Biochemist: How does the starting nanobody sit on its target, the regulatory protein SoxS from Hafniaceae?

Nanobody: EVQLVESGGGLVQPGGSLRLSCAASDYLFDFRPMGWYRQAPGKGREFVAAIAPTGNTEYADSVKGRFTISRDNSKNTVYLQMNSLRAEDTAVYYCAARKVWRPDLVYWGQGTQVTVSS

Target: MKREKCVIQSFPAVIDWINENIHQGINAADVIRISGYSRSYFLREFQLHHGVSVSSFIKTTRLKASAQKLISTELKIFEVAQEMGFPSQSTFCQIFKGYFNMSPTEFRYRSMRPTML

Modelled complex:
Amino acid sequence: MKREKCVIQSFPAVIDWINENIHQGINAADVIRISGYSRSYFLREFQLHHGVSVSSFIKTTRLKASAQKLISTELKIFEVAQEMGFPSQSTFCQIFKGYFNMSPTEFRYRSMRPTML
Amino acid sequence: EVQLVESGGGLVQPGGSLRLSCAASDYLFDFRPMGWYRQAPGKGREFVAAIAPTGNTEYADSVKGRFTISRDNSKNTVYLQMNSLRAEDTAVYYCAARKVWRPDLVYWGQGTQVTVSS
């Protein structure tokens, strides 16, 4: 009977938690659970404060962290997919391409070049 | 939607310095190539400087050695440090951000006037 629930009291702290744990395959249910709020209150307030659903934010956060790894490391594409918790390189590439409208390889290449137009 | 807000323009004497800033309201800022263009009276808009997400830079020949582009991802801001200003640098300076989802398209700021005169 010494179980304690850590309640995150602010939405900036929830954002920090998501960013710190994104590599662990977290989902909206995980975030709601650690927040200590009811599901309906959390979803409403998160949408109000951030303009997007928590599920969408998690998906976007995982993709942004992947993109950061692509530009800041020399990891192979499959290694990035693995470290970011995607089930396969193929799945990673499809989801990444759907969001960024280019493959992870093309994204890395374009990120090295300052060309605007 | 990306909004770009430029500041730092003004009147300066030849040989002087100015620092332009461009703040972006954008959560994908870290992944966007950012740049500066300028348009002098009677001329078309011309490239000045660009900076990649990785920090690699490119400059127009006319500004090399005098201008420095930089970015601060924690503030979603890109800068143009302009030193040794000349009369021919007089122009409206525009901040530009490449669309991540449409890499052949660019968001533009409204521009800030830089005037170099004695």

Structural biologist: The complexes are computed models, so structures and binding outcomes alike are predictions rather than measurements. Numbering is sequential along each chain, not by antibody convention. The binder's CDR1 loop lies against the target helix spanning Thr60 to Ile71. CDR2 follows target Ser111 to Pro114, while CDR3 reaches both target Tyr99 and Phe100 and the tail ending in Met116 and Leu117. Each trial edits the best design so far, the parent.

Biochemist: Can Met34 to Ser be regarded as beneficial?

Structural biologist: No, it is predicted to be detrimental. Met34 in CDR1 only grazes target Met116, yet with serine the binder has no reliable placement. Methionine may support the nanobody's own core.

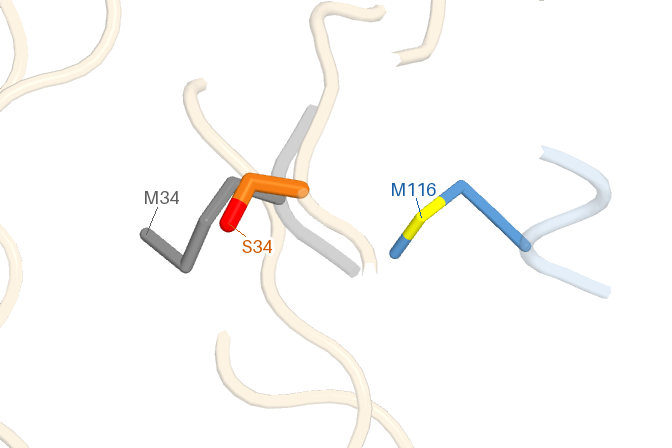
Met34 to Ser beside target Met116, with the old side chain gray, the new one orange and target residues blue. Throughout, dashed lines are the polar contacts of just the one model drawn; some don't hold up in repeat predictions, and the text doesn't count them.

Biochemist: Ile51 to Tyr with Thr57 to Met: keep or toss?

Structural biologist: Toss; predicted binding worsens. Both original CDR2 residues merely brush target Pro114, and the bulkier pair leaves the docking uncertain. Such faint contacts don't explain the loss.

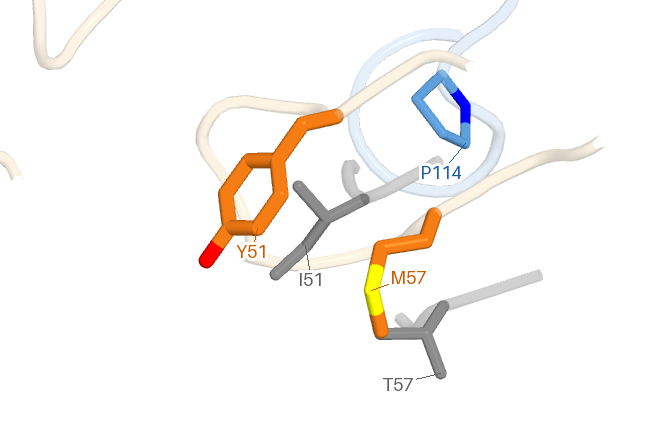
Ile51 to Tyr and Thr57 to Met near target Pro114.

Biochemist: Rate Ala50 to Trp as positive, negative or null for affinity.

Structural biologist: Negative, by prediction. Alanine's methyl group nestles against target Pro114 and Met116. With tryptophan no convincing complex emerges, suggesting too little room for its rings beside the tail.

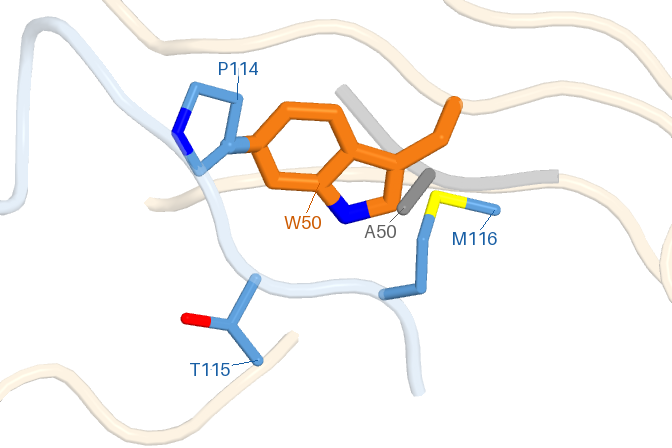
Ala50 to Trp with target Pro114, Thr115 and Met116.

Biochemist: Would Asn56 to Tyr disrupt binding?

Structural biologist: Yes, modelled binding weakens. Asn56 hydrogen-bonds to the backbone of target Met112. The tyrosine variant cannot be placed with confidence, perhaps because a long aromatic side chain cannot reproduce the short amide's bond.

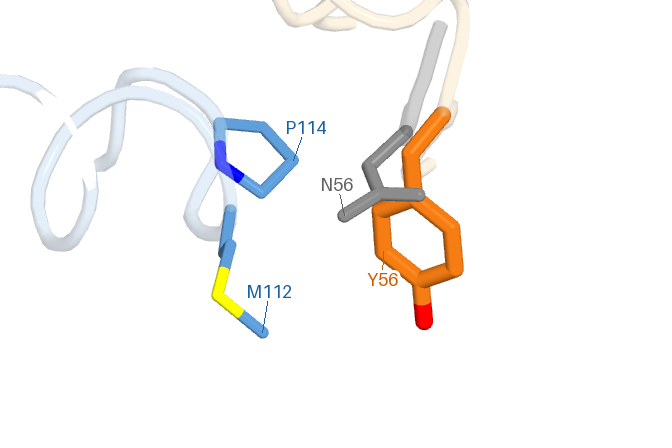
Asn56 to Tyr beside target Met112 and Pro114.

Biochemist: Is Asp30 to Gly with Gly35 to Ser bad news?

Structural biologist: Yes, binding is expected to suffer. Asp30 skims target Gln68 and Ile71, and Gly35 skims target Met116; the variant has no dependable fit. Adding one glycine and removing another may alter backbone preferences, but the contacts offer no clear cause.

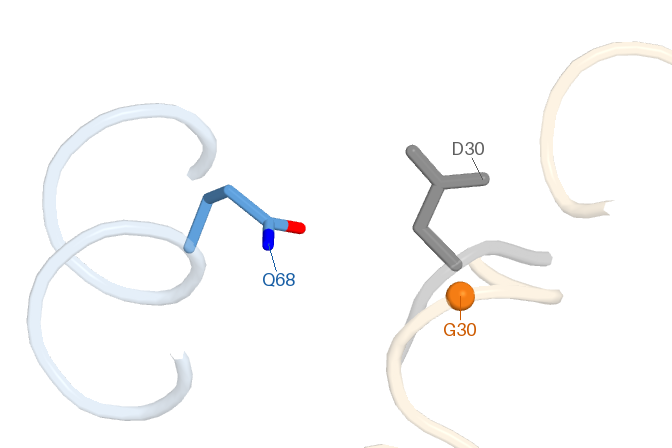
Asp30 to Gly beside target Gln68.

Biochemist: Can Leu28 to Phe with Phe31 to Leu be considered beneficial?

Structural biologist: Yes, the pair is predicted to help, and it becomes the parent. Phe28 keeps leucine's contact with target Lys64 and adds target Tyr99. Leu31 retains target Ala67, Gln68 and Phe107, gives up Lys64 and Ile71, and gains Phe100. Binder Asp30 also acquires a hydrogen bond to target Gln68. Reaching further into the aromatic patch may be the advantage, though neither edit can claim it alone.

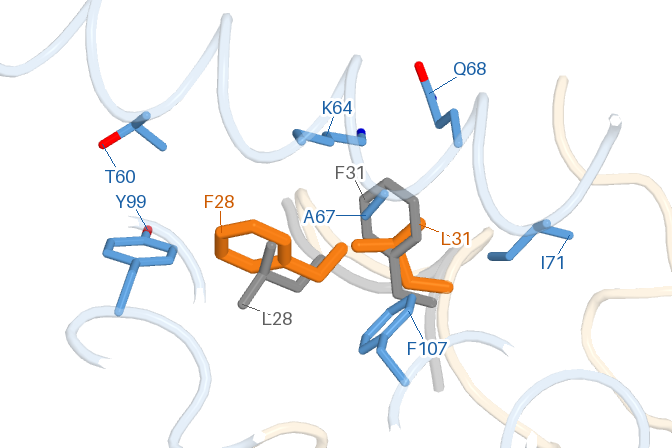
Leu28 to Phe and Phe31 to Leu among target Lys64, Gln68, Tyr99 and Phe107.

Biochemist: Arg98 to Trp with Pro103 to Tyr: keep or toss?

Structural biologist: Toss; computed binding worsens. In CDR3, Trp98 rests on target Thr115 but lacks arginine's hydrogen bond to that backbone and its contact with target Met116. Tyr103 keeps target Arg110 and trades Met102 for Met116. Binder Tyr37 and Ala50 lose target Met116, so the new rings may displace the tail.

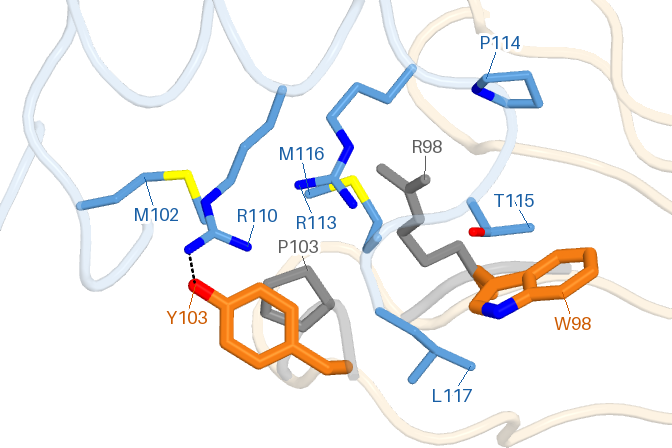
Arg98 to Trp and Pro103 to Tyr with target Met102, Arg110, Thr115 and Met116.

Biochemist: How do you rate Phe28 to Ser with Pro103 to Leu?

Structural biologist: Strongly negative for predicted affinity. Phe28 lies against target Lys64 and Tyr99, and Pro103 against target Met102 and Arg110. The variant finds no trustworthy arrangement, possibly through losing both aromatic packing and proline's restraint on CDR3.

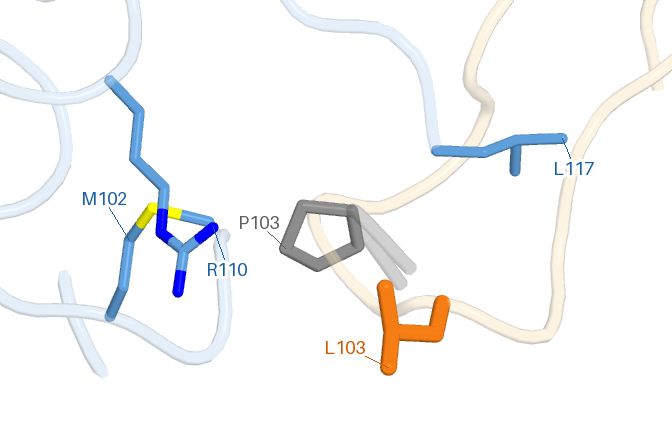
Pro103 to Leu, with the variant overlaid on the parent's pose, near target Met102, Arg110 and Leu117.

Biochemist: Would Ala52 to Gly disrupt binding?

Structural biologist: Yes, severely, in the prediction. Ala52 sits against target Pro114, and without its methyl group the binder's position becomes uncertain. Glycine probably removes a snug contact and loosens CDR2.

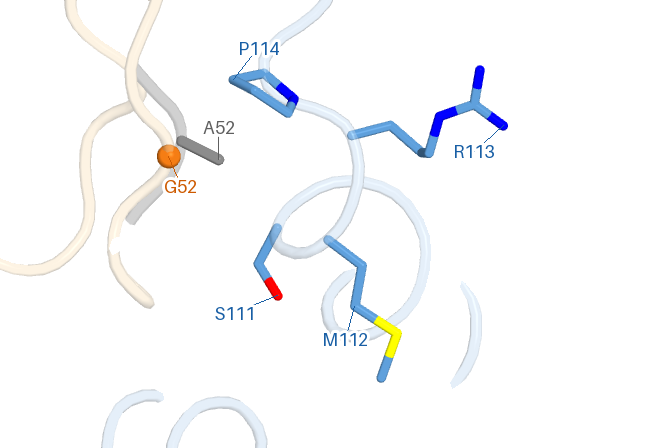
Ala52 to Gly alongside target Ser111 to Pro114.

Biochemist: Is Arg98 to Gln bad news?

Structural biologist: No, good news: predicted binding rises, and the edit joins the parent. Arginine bonds to the backbone of target Thr115 and leans on Met116; glutamine hydrogen-bonds to the backbone of both. A neutral amide suits exposed backbone, and it may also ease repulsion from target Arg110, which lies close to Arg98 in the starting model.

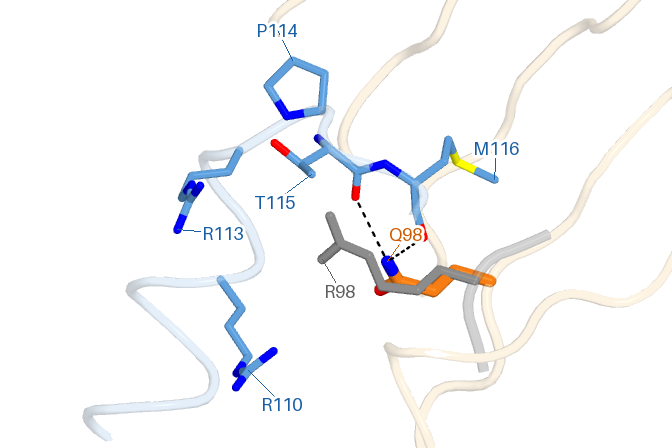
Arg98 to Gln with target Arg110, Thr115 and Met116.

Biochemist: Is Asp30 to Tyr with Ala50 to Ser beneficial?

Structural biologist: No, it is predicted to be highly detrimental. In this parent, Asp30 forms a salt bridge with target Lys64 and a hydrogen bond with Gln68, while Ala50 meets target Pro114 and Met116. No credible docking remains. Losing the charge or placing a hydroxyl against nonpolar side chains could be responsible.

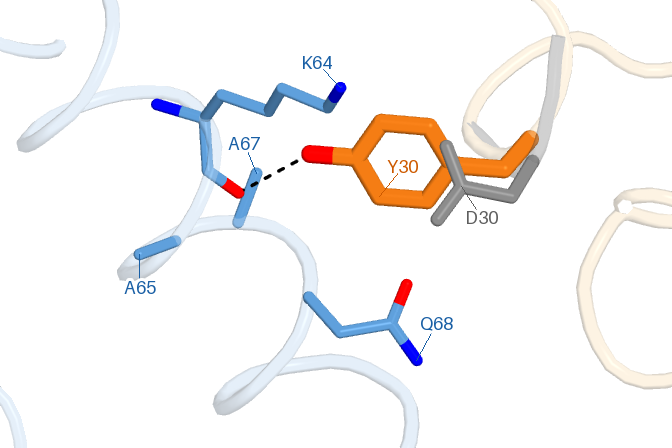
Asp30 to Tyr near target Lys64 and Gln68.

Biochemist: Tyr27 to Leu with Pro33 to Ile: keep or toss?

Structural biologist: Either; predicted binding is about the same, so the parent stays. Leu27 keeps the backbone hydrogen bond to target Lys64 but loses tyrosine's packing against Thr60 and Lys64. Ile33 settles onto target Pro114 and Met116, where proline hardly reaches the tail. Gains there may offset losses around CDR1, including binder Asp30's salt bridge.

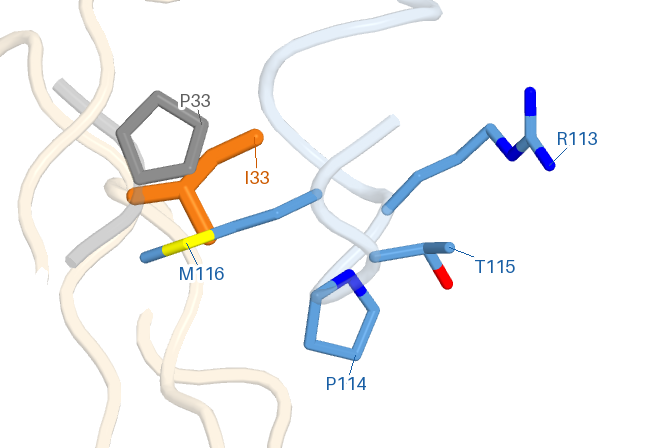
Pro33 to Ile alongside target Arg113 to Met116.

Biochemist: Rate Ala52 to Pro with Ala96 to Trp.

Structural biologist: Most likely negative, going by the models. Pro52 contacts target Met112 instead of Arg113 and Pro114. Trp96 presses on target Met116, which alanine only brushes, but binder Ala50 loses that residue. Binder Phe28 and Leu31 also lose target Tyr99 and Phe100, respectively, so new tail contacts seem to cost fit elsewhere.

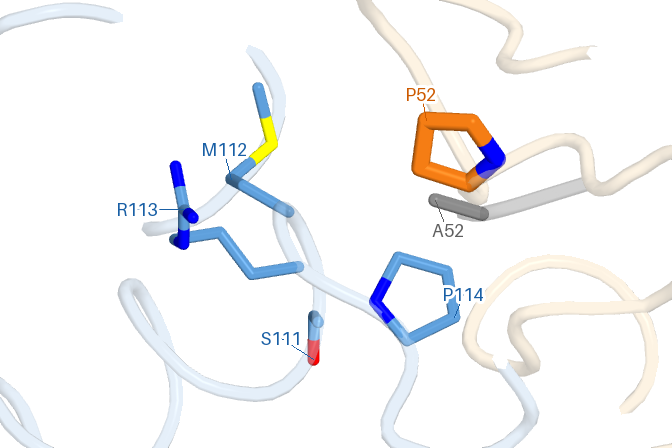
Ala52 to Pro alongside target Ser111 to Pro114.

Biochemist: Would Phe28 to Ile with Ala52 to Leu disrupt binding?

Structural biologist: Yes, predicted binding falls sharply. Phe28 touches target Lys64 and Tyr99, and Ala52 target Arg113 and Pro114; the variant has no well-defined placement. Both replacements are hydrophobic, so shape is the likelier problem, perhaps with leucine crowding the tail.

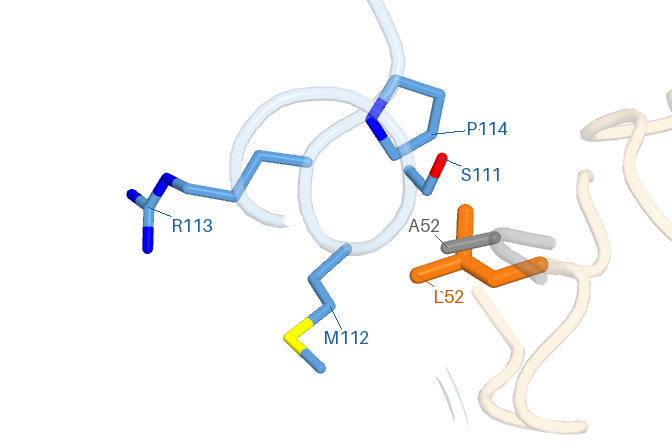
Ala52 to Leu alongside target Ser111 to Pro114.

Biochemist: Is Ala52 to Val with Thr54 to Asn bad news?

Structural biologist: Yes, modelled binding suffers greatly. Ala52 abuts target Arg113 and Pro114, while Thr54 bonds to the backbone of target Ser111 and rests on Met112. The edited complex is too uncertain to read. Valine's branch may not fit, or asparagine may miss threonine's bonding geometry.

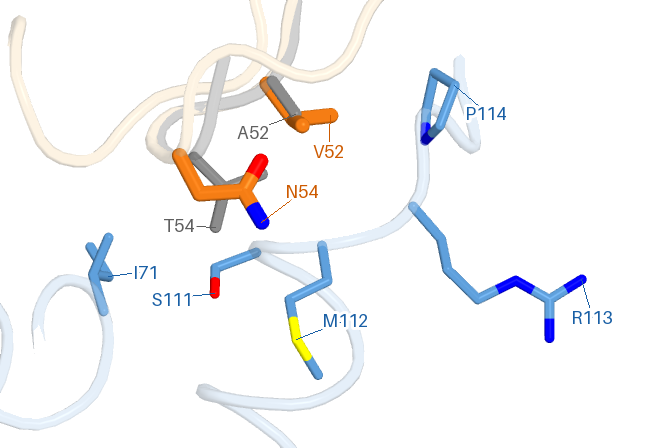
Ala52 to Val and Thr54 to Asn with target Ile71 and Ser111 to Pro114.

Biochemist: Can Leu31 to Phe with Met34 to Ile be regarded as beneficial?

Structural biologist: No, the prediction is far worse. Phe31 regains target Lys64 and Ile71 and drops Phe100. Binder Phe28 loses target Lys64, and binder Asp30 loses its salt bridge and hydrogen bond. Ile34, like methionine, scarcely meets target Met116, so any harm it does may arise within the nanobody.

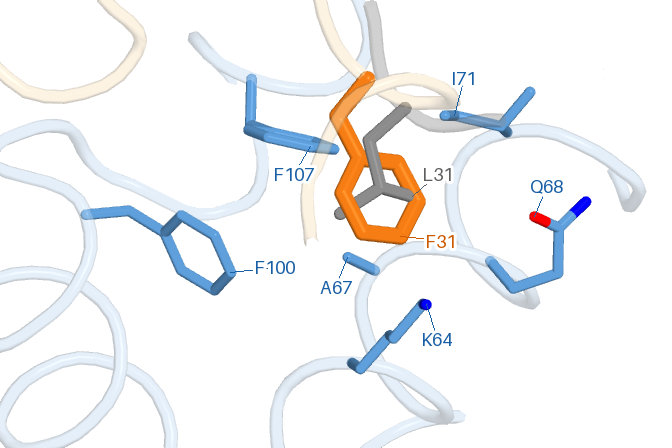
Leu31 to Phe among target Lys64, Ile71, Phe100 and Phe107.

Biochemist: Leu31 to Phe with Pro33 to Ile: keep or toss?

Structural biologist: Keep; predicted binding improves, and both edits enter the parent. Phe31 makes the same exchanges as in the previous trial, with the same losses at binder Phe28 and Asp30. Now, however, Ile33 replaces proline's glancing touch with packing on target Pro114 and Met116. Binder Ala52, Ala96 and Val100 also gain target Met112, Met116 and Phe107, respectively. The contrast suggests that the accompanying edit matters greatly, although neither Phe31 nor Ile33 is tested alone.

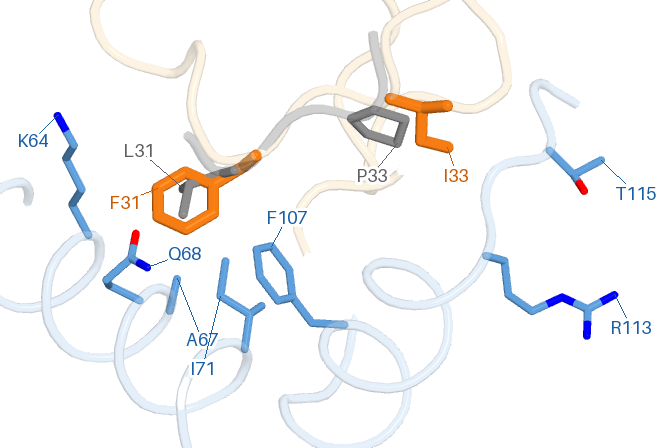
Leu31 to Phe and Pro33 to Ile with target Lys64, Ile71, Phe107, Arg113 and Thr115.

Biochemist: Is Phe28 to Gly positive, negative or null?

Structural biologist: Negative for expected affinity. Phe28 rests on target Tyr99, whereas glycine makes no lasting contact. Binder Phe29 picks up target Lys64, but binder Tyr27 loses its hold on target Thr60 and Lys64, suggesting that Phe28 also helps position its neighbor.

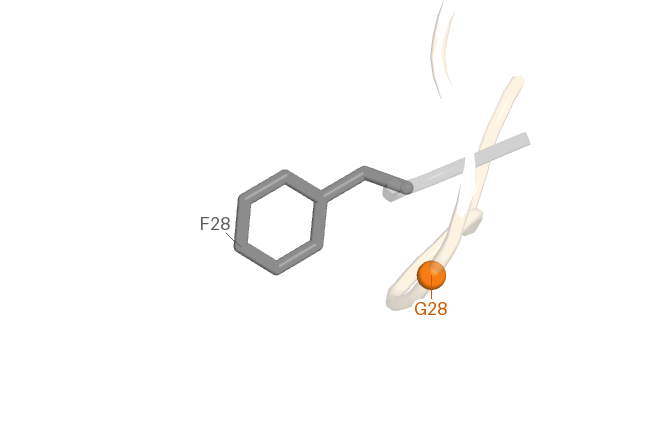
Phe28 to Gly, with the parent overlaid on the new pose and no target residue near enough to draw.

Biochemist: Which design comes out best overall?

Structural biologist: The one carrying Leu28 to Phe, Pro33 to Ile and Arg98 to Gln, with Phe31 restored. Its predicted binding is far better than the starting design's, though confidence in the interface is moderate.

Its sequence is: EVQLVESGGGLVQPGGSLRLSCAASDYFFDFRIMGWYRQAPGKGREFVAAIAPTGNTEYADSVKGRFTISRDNSKNTVYLQMNSLRAEDTAVYYCAAQKVWRPDLVYWGQGTQVTVSS

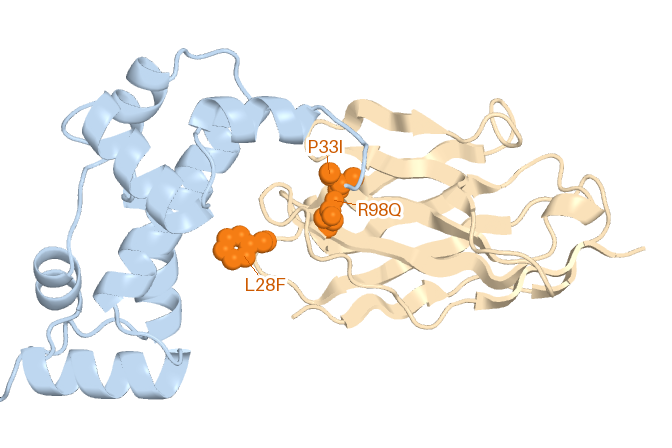
The final complex, with the target pale blue, the binder pale orange and side chains that differ from the start as orange spheres.

Biochemist: What does this target want from a binder?

Structural biologist: The predictions favor aromatic side chains against its helices. Binder Tyr27 covers target Thr60 and Lys64, binder Phe28 meets target Tyr99, and binder Phe31 lies between the Lys64 helix and target Phe107. From CDR3, Val100 and Trp101 add packing around target Phe100 and Phe107.

Along the tail, they favor compact nonpolar side chains, with binder Ile33, Ala50 and Ala52 around target Pro114. They also favor neutral hydrogen-bonding groups for the target's backbone: binder Thr54 for Ser111, Asn56 for Met112, and Gln98, which in the final model bonds to Leu117.

They argue against tryptophan at binder position 50, tyrosine at 56 and glycine at 28. Every variant replacing binder Ala52 or Met34 also fares worse, so both are best retained, even though Met34 hardly contacts the target.